The binder covers a patch of loops on a pentapeptide repeat-containing protein from an Anaerolineae bacterium, where hydrophobic side chains lie among polar and charged ones.

Target sequence: MEDFHQRYAAGERDFSQIDLPGANLSGLDLSSANFSLAKLTGADLSGANLRQANFNGAVLQKTNLTGADCSEADLSLADLGFANLTGANLTGANMQMTILFRTRFKDTTMPDGTIR

Starting binder: DDDGDEETVRAKIRFPNDDDDDEDKANYLTIEYKLNPEKQRATAIITYRIDGDSNTTENNFPAPKGTKPRRVLRRVVKLARRRMRRLIKAAKEQ

The two are predicted to dock like this:
Amino acid sequence: MEDFHQRYAAGERDFSQIDLPGANLSGLDLSSANFSLAKLTGADLSGANLRQANFNGAVLQKTNLTGADCSEADLSLADLGFANLTGANLTGANMQMTILFRTRFKDTTMPDGTIR
Amino acid sequence: DDDGDEETVRAKIRFPNDDDDDEDKANYLTIEYKLNPEKQRATAIITYRIDGDSNTTENNFPAPKGTKPRRVLRRVVKLARRRMRRLIKAAKEQ
Repeated sequence: MEDFHQRYAAGERDFSQIDLPGANLSGLDLSSANFSLAKLTGADLSGANLRQANFNGAVLQKTNLTGADCSEADLSLADLGFANLTGANLTGANMQMTILFRTRFKDTTMPDGTIR
Repeated sequence: DDDGDEETVRAKIRFPNDDDDDEDKANYLTIEYKLNPEKQRATAIITYRIDGDSNTTENNFPAPKGTKPRRVLRRVVKLARRRMRRLIKAAKEQ
């Protein structure tokens, strides 16, 4: 079984290229986890701790990131099309080359610390 | 040979939709590709337009001396086309 929750409970932090569309990851402590190139379309990451997580090149289309702490995360090359970042914290996040097509920003702390 | 010599190429790539030929609803991407040999960098400014909405990204990558510019451009186009198709699919599912 390669259930994400079992791997996480066993202390695993490297989930590069994992394919978990629609997964419920809300509220989890995923700080510093590696999700590079992960496919997380439609996943629920609301309220998750994603500080310093690696999302380089990840597909995050339609994700719920409401209230998530993405401070210092690497979102470079990620696809956040149609994602919801309401109330999320992106302070210090790397968003170079990130797709933001129809991404919702409301009460979102942007990488430079300003609120959008 | 060099008047400061950024070479800029522009392209527009259309993606057919099933409706009428309404230009306001046309799906396309545009690429402005700029090679800067002095800095050994290339920059692509890519705009994704779907159903009248758009998003623009700036993509930067190395271009060492001897880099084959057409090969780099081809890779930028390939990336942009793949991302565009994914966005179009997601837009239809809204």

Every structure and binding outcome here comes from computation, with nothing measured. Each round mutates the best binder so far, called the reference, and is judged against it.

How does I50Y/N60F alter the interaction? I50, on the binder's third strand, rests against target F101, while N60, on the fourth, grazes target Q96.

Prediction: It is diminished, and no reliable pose emerges. Either aromatic ring may be too bulky for its site.

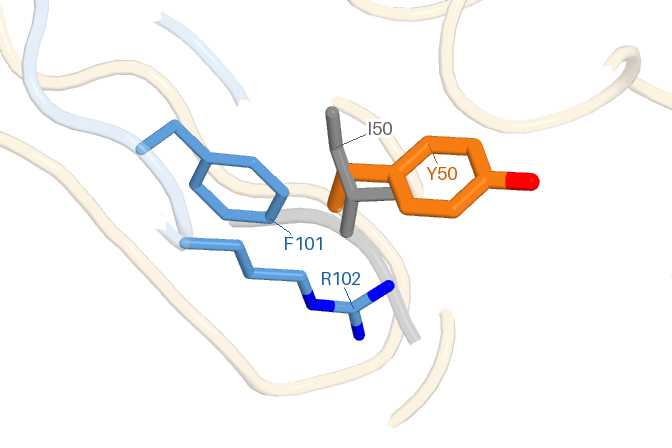
I50Y beside target F101 and R102, with the old side chain gray, the new one orange and target residues blue. Here and below, any dashes link polar atoms that lie close in one sampled model; some don't hold up in repeat predictions, and the text doesn't count them.

What is the binding outcome of N60Q, at that same light contact with target Q96?

Prediction: No meaningful shift. The longer amide still only brushes Q96, apparently adding nothing.

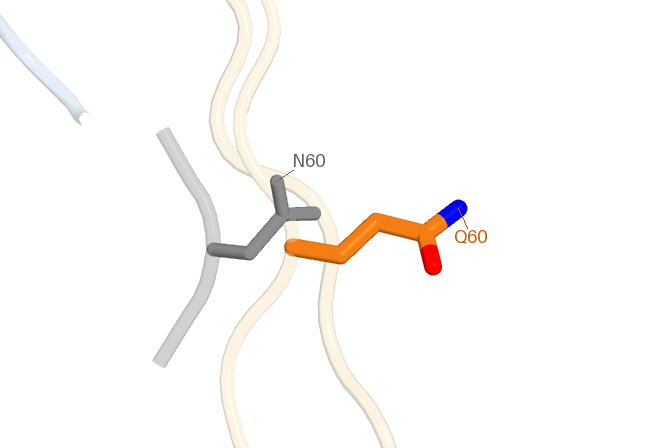
N60Q, with the old binder overlaid on the new pose and no target residue near enough to draw.

Is L87S an upgrade? L87, on the binder's helix, lies against target I99 and F101.

Prediction: No, a large downgrade, with no credible pose. Small, polar serine probably leaves this hydrophobic pair uncovered.

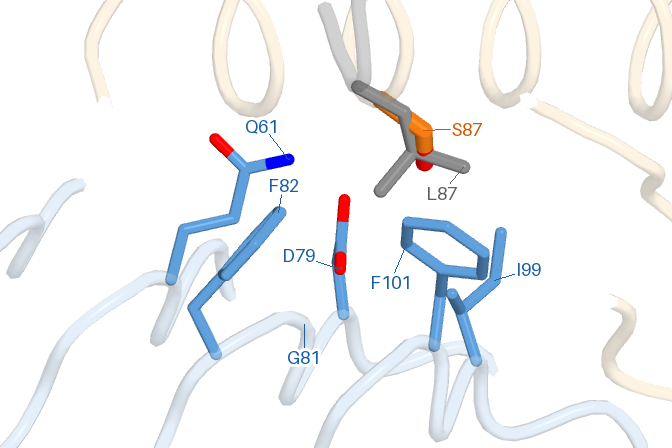
L87S near target F82, I99 and F101.

Does R83Y/A90S/Q94A hold the target more tightly? Helix residue R83 hydrogen-bonds to the backbone of target L77 and M97 and touches I99. Binder A90 and Q94 both meet target F82.

Prediction: Seemingly not; its grip loosens sharply and the pose becomes uncertain. Losing arginine's hydrogen bonds is a plausible cause, though three mutations arrive together.

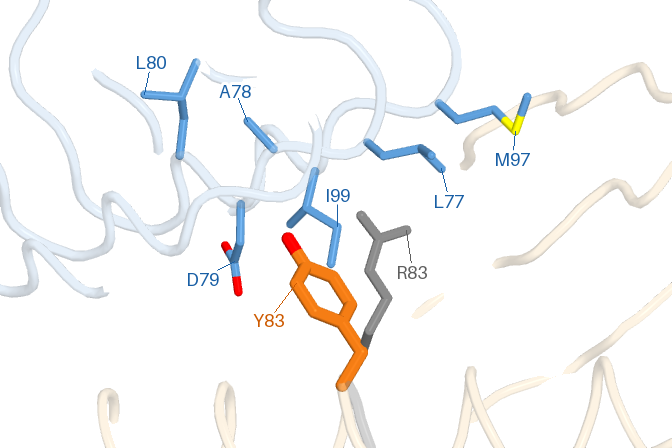
R83Y overlaid on the earlier pose, near target L77, M97 and I99.

Is E58L/A90K a stronger or weaker binder than the reference? E58, on the fourth strand, skims target M97, and A90 sits against target F82.

Prediction: Much weaker, without a dependable pose. A charge beside F82 may be unwelcome, but the two effects cannot be separated.

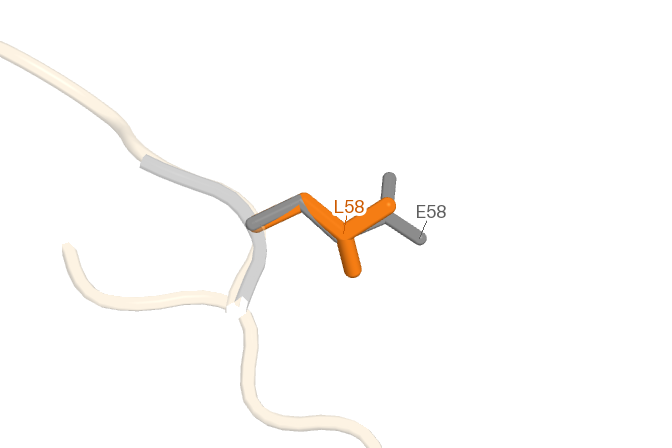
E58L overlaid on the earlier pose, with no target residue near enough to draw.

How does N55E/T57D alter the interaction? On the fourth strand, N55 hydrogen-bonds to the backbone of target L100 and touches L100 and F101, while T57 just reaches target T98.

Prediction: It is greatly diminished, and the binder finds no convincing placement. Carboxylates cannot donate hydrogen bonds, so they likely suit the target's backbone carbonyls poorly.

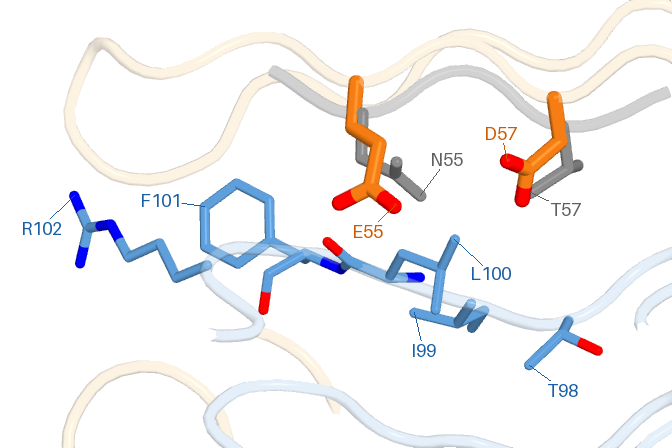
N55E/T57D overlaid on the earlier pose, along target T98 to R102.

What is the binding outcome of E58Q/L87D? E58 has only its faint contact with target M97, and L87 covers target I99 and F101.

Prediction: A large reduction, with no reliable pose. Burying aspartate against hydrophobic residues is the likelier cost.

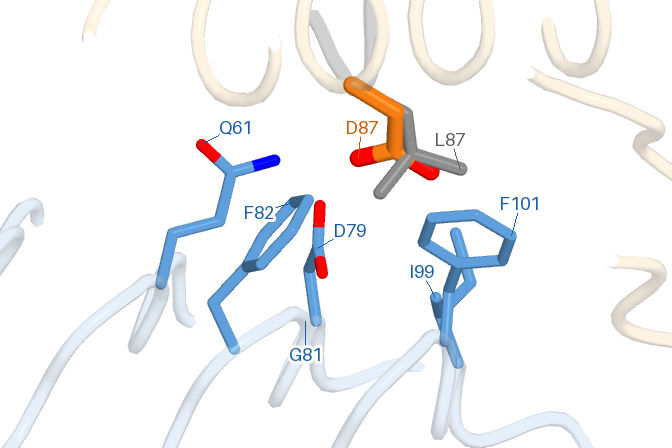
L87D overlaid on the earlier pose, near target D79, I99 and F101.

Is E58Q/R86L/A90V an upgrade? E58 grazes target M97. On the helix, R86 touches target V59 and forms a salt bridge with D79, and A90 meets target F82.

Prediction: No, a downgrade, and the pose is in doubt. Leucine cannot keep the salt bridge, though any of the three mutations could be responsible.

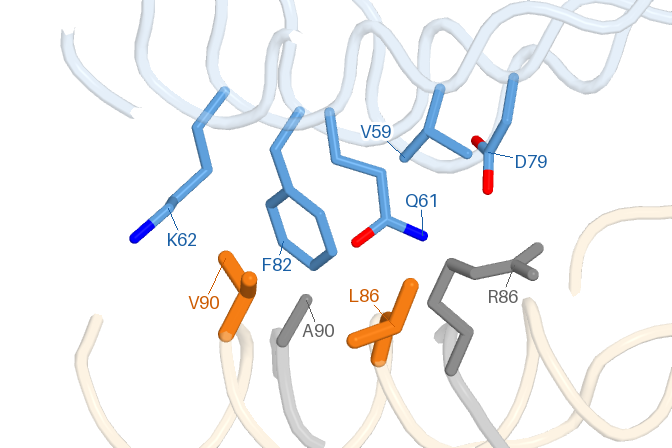
A90V and R86L near target V59, D79 and F82.

Does D53E hold the target more tightly? D53, on the fourth strand, nestles against target F101 and R102, forming a salt bridge with the arginine.

Prediction: Seemingly not; its grip loosens greatly, leaving no trustworthy pose. The charge is unchanged, so one extra methylene may spoil a closely spaced fit.

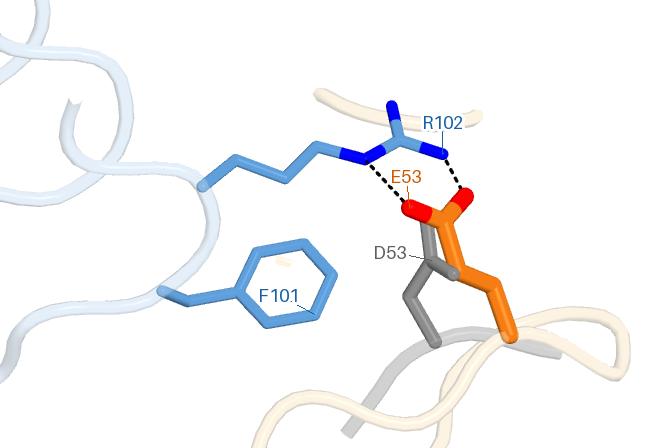
D53E beside target F101 and R102.

Is Y48R/N55Q/N59H stronger or weaker than the reference? Y48, on the third strand, touches target I99. On the fourth, N55 bonds to the backbone of target L100, and N59 leans on target M97.

Prediction: Much stronger, and it becomes the reference. R48 still touches I99, Q55 hydrogen-bonds to the backbone of both L100 and F101, and H59 contacts Q96 and M97, bonding to the latter's backbone. Binder I46 now reaches target M97, and binder N60 and F61 engage target Q96. The added hydrogen bonds probably help seat the strand, though no single mutation can take the credit.

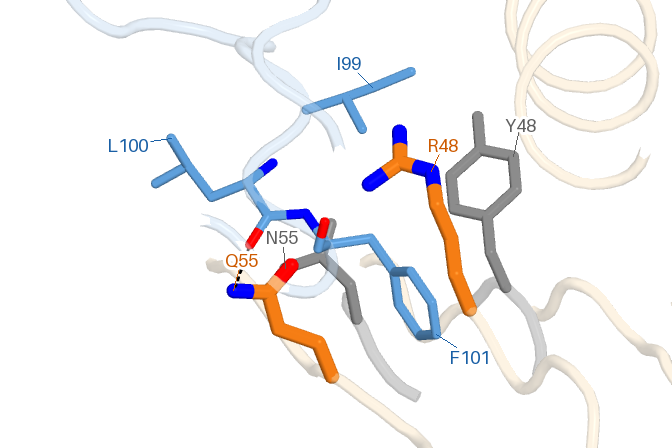
N55Q and Y48R beside target I99, L100 and F101.

How does T57Q alter the interaction? In the new reference, T57 has no steady contact with the target.

Prediction: It is enhanced, and the mutation is kept. Q57 hydrogen-bonds to the backbone of target T98 and L100 and lies against L100. Glutamine apparently spans a gap that threonine cannot.

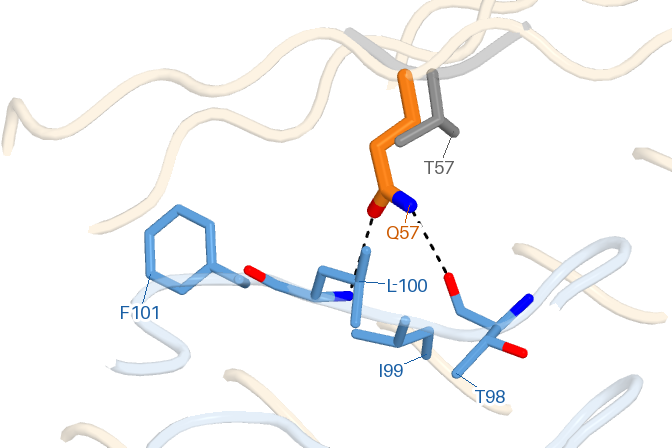
T57Q beside target T98 and L100.

What is the binding outcome of R83L? R83 now hydrogen-bonds to the backbone of target L77, A78 and M97, and touches L77 and I99.

Prediction: A large reduction. Leucine retains only the I99 contact, suggesting that arginine's value lies in tying the helix to the target's backbone.

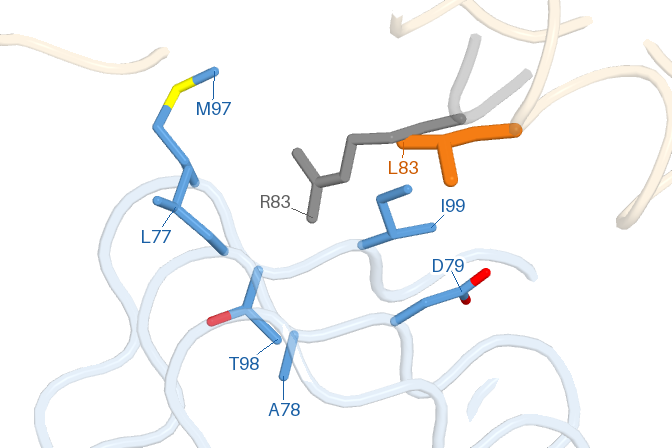
R83L near target L77, A78, M97 and I99.

Is A44V/A80E an upgrade? Neither A44, on the third strand, nor A80, on the helix, steadily touches the target.

Prediction: Yes, an upgrade, and both mutations carry forward. V44 remains out of contact, E80 grazes target M97, and binder E93 gains a backbone hydrogen bond with target K62. These small changes do not clearly explain the gain.

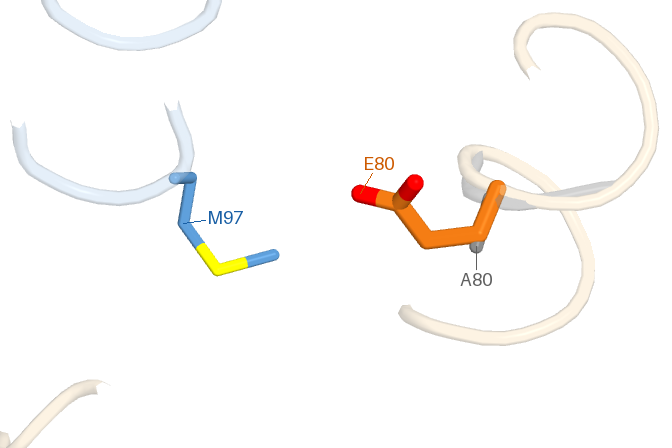
A80E near target M97.

Does F61E/R86S hold the target more tightly? Binder F61, on the fourth strand, rests on target Q96 and M97, while R86 now lies against target V59 and Q61.

Prediction: Seemingly not; its grip stays similar, so the reference stands. E61 only brushes Q96, and S86 hydrogen-bonds to target Q61. That bond may offset the lost packing, or neither large side chain may matter much.

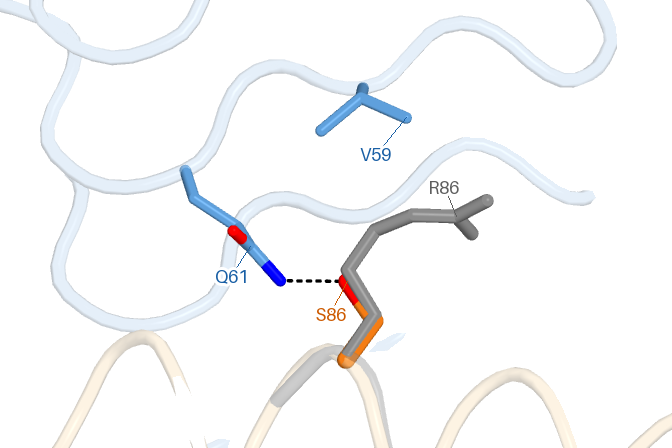
R86S near target V59 and Q61.

Is A90M stronger or weaker than the reference? A90 touches target Q61 and F82 and makes a backbone hydrogen bond with K62.

Prediction: Neither, about on par with it. M90 packs against all three and binder R86 regains its salt bridge with target D79, but binder A91 leaves F82 and binder E93 loses its bond with K62. Gains and losses seem to cancel.

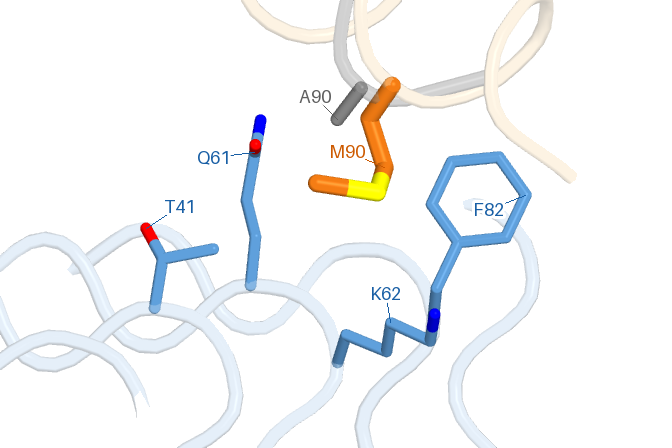
A90M near target Q61, K62 and F82.

How does R48F/L87A/E93N alter the interaction? R48 touches target I99, L87 covers target F82, I99 and F101, and E93, in a loop after the helix, has its backbone bond with target K62.

Prediction: It is greatly diminished. F48 and N93 preserve their contacts, whereas A87 merely skims target Q61. The vacated hydrophobic patch is the likeliest cause, in line with L87S.

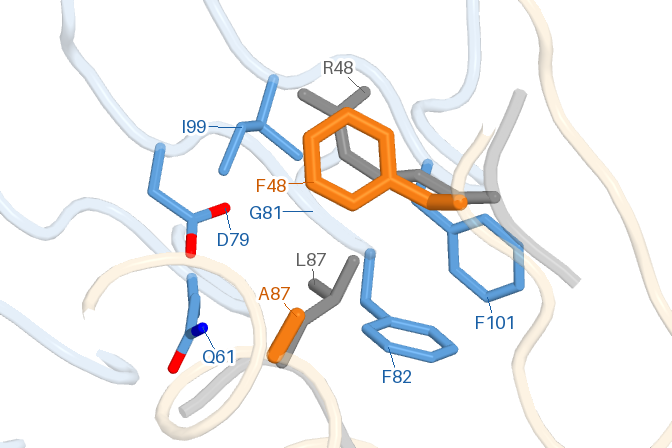
L87A and R48F near target F82, I99 and F101.

What is the binding outcome of R48E/R86M? R48 lies against target I99, and R86 against target V59 and Q61.

Prediction: A large reduction, with no credible pose. Since position 86 accepted serine alongside F61E, suspicion falls more on the acid beside I99, though it is not tested alone.

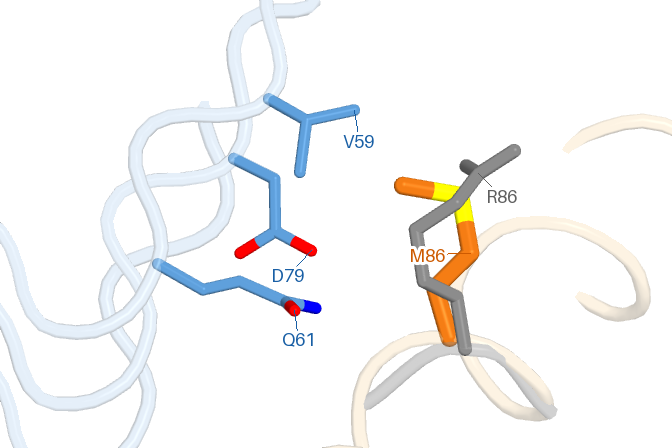
R86M overlaid on the earlier pose, near target V59, Q61 and D79.

Is L87M an upgrade? Here again, the leucine spans target F82, I99 and F101.

Prediction: No, a downgrade. Methionine keeps I99 and F101 but loses F82, so leucine's branched shape seems to count as well as its hydrophobicity.

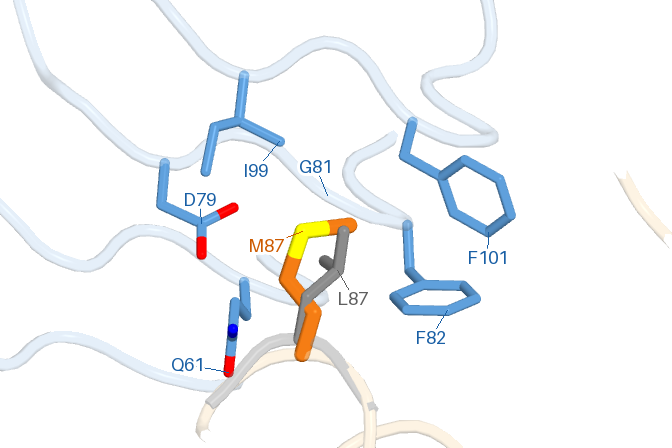
L87M near target F82, I99 and F101.

Does F61P/A90Q hold the target more tightly? Binder F61 contacts target Q96 and M97, and A90 contacts target Q61, K62 and F82.

Prediction: Seemingly not; its grip loosens. P61 hardly reaches Q96. Q90 packs against the same three residues and hydrogen-bonds to K62, while binder R86 pairs with target D79 and binder E93 loses its K62 bond. Proline may distort the strand, but glutamine could share the blame.

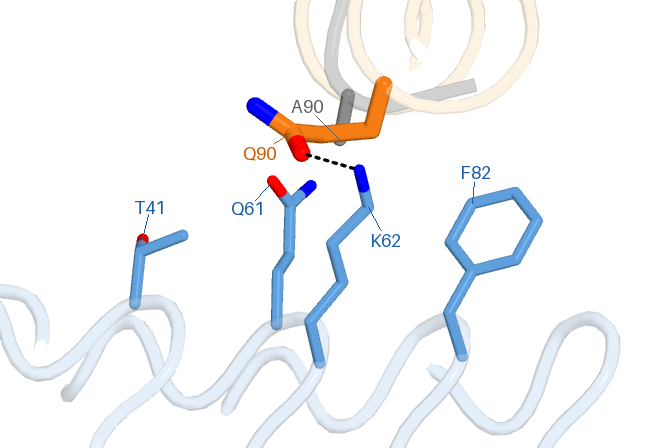
A90Q near target Q61, K62 and F82.

The best design overall carries A44V/Y48R/N55Q/T57Q/N59H/A80E. It is predicted to bind far better than the start, with a confidently modelled interface.

Final binder: DDDGDEETVRAKIRFPNDDDDDEDKANYLTIEYKLNPEKQRATVIITRRIDGDSQTQEHNFPAPKGTKPRRVLRRVVKLERRRMRRLIKAAKEQ

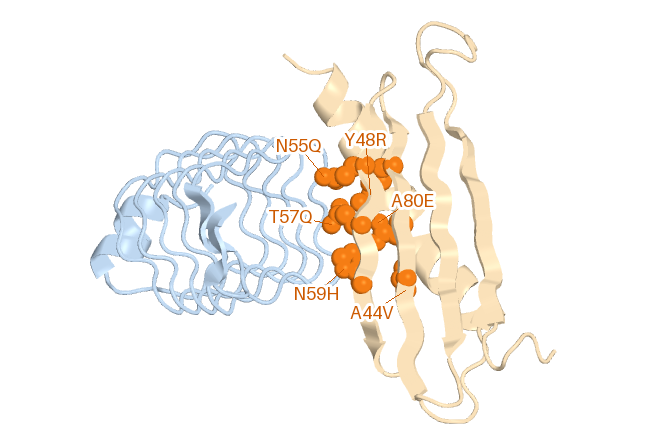
The final complex, with the target pale blue, the binder pale orange and side chains that differ from the start as orange spheres.

What does this target want from a binder? The predictions favor side chains that hydrogen-bond to its exposed loop backbone: Q55, Q57 and H59 along target M97 to F101, and R83 reaching target L77, A78 and M97. They also favor close hydrophobic cover, above all leucine at binder position 87 over target F82, I99 and F101, with I46, R48 and I50 packing nearby. Opposite target R102, short D53 is preferred to glutamate.

Binder positions 60, 61, 86 and 90 tolerate some substitutions, with no predicted gain. The predictions argue against replacing R83 or L87 and, less certainly because those mutations come in combinations, against acids at binder positions 48, 55 and 57.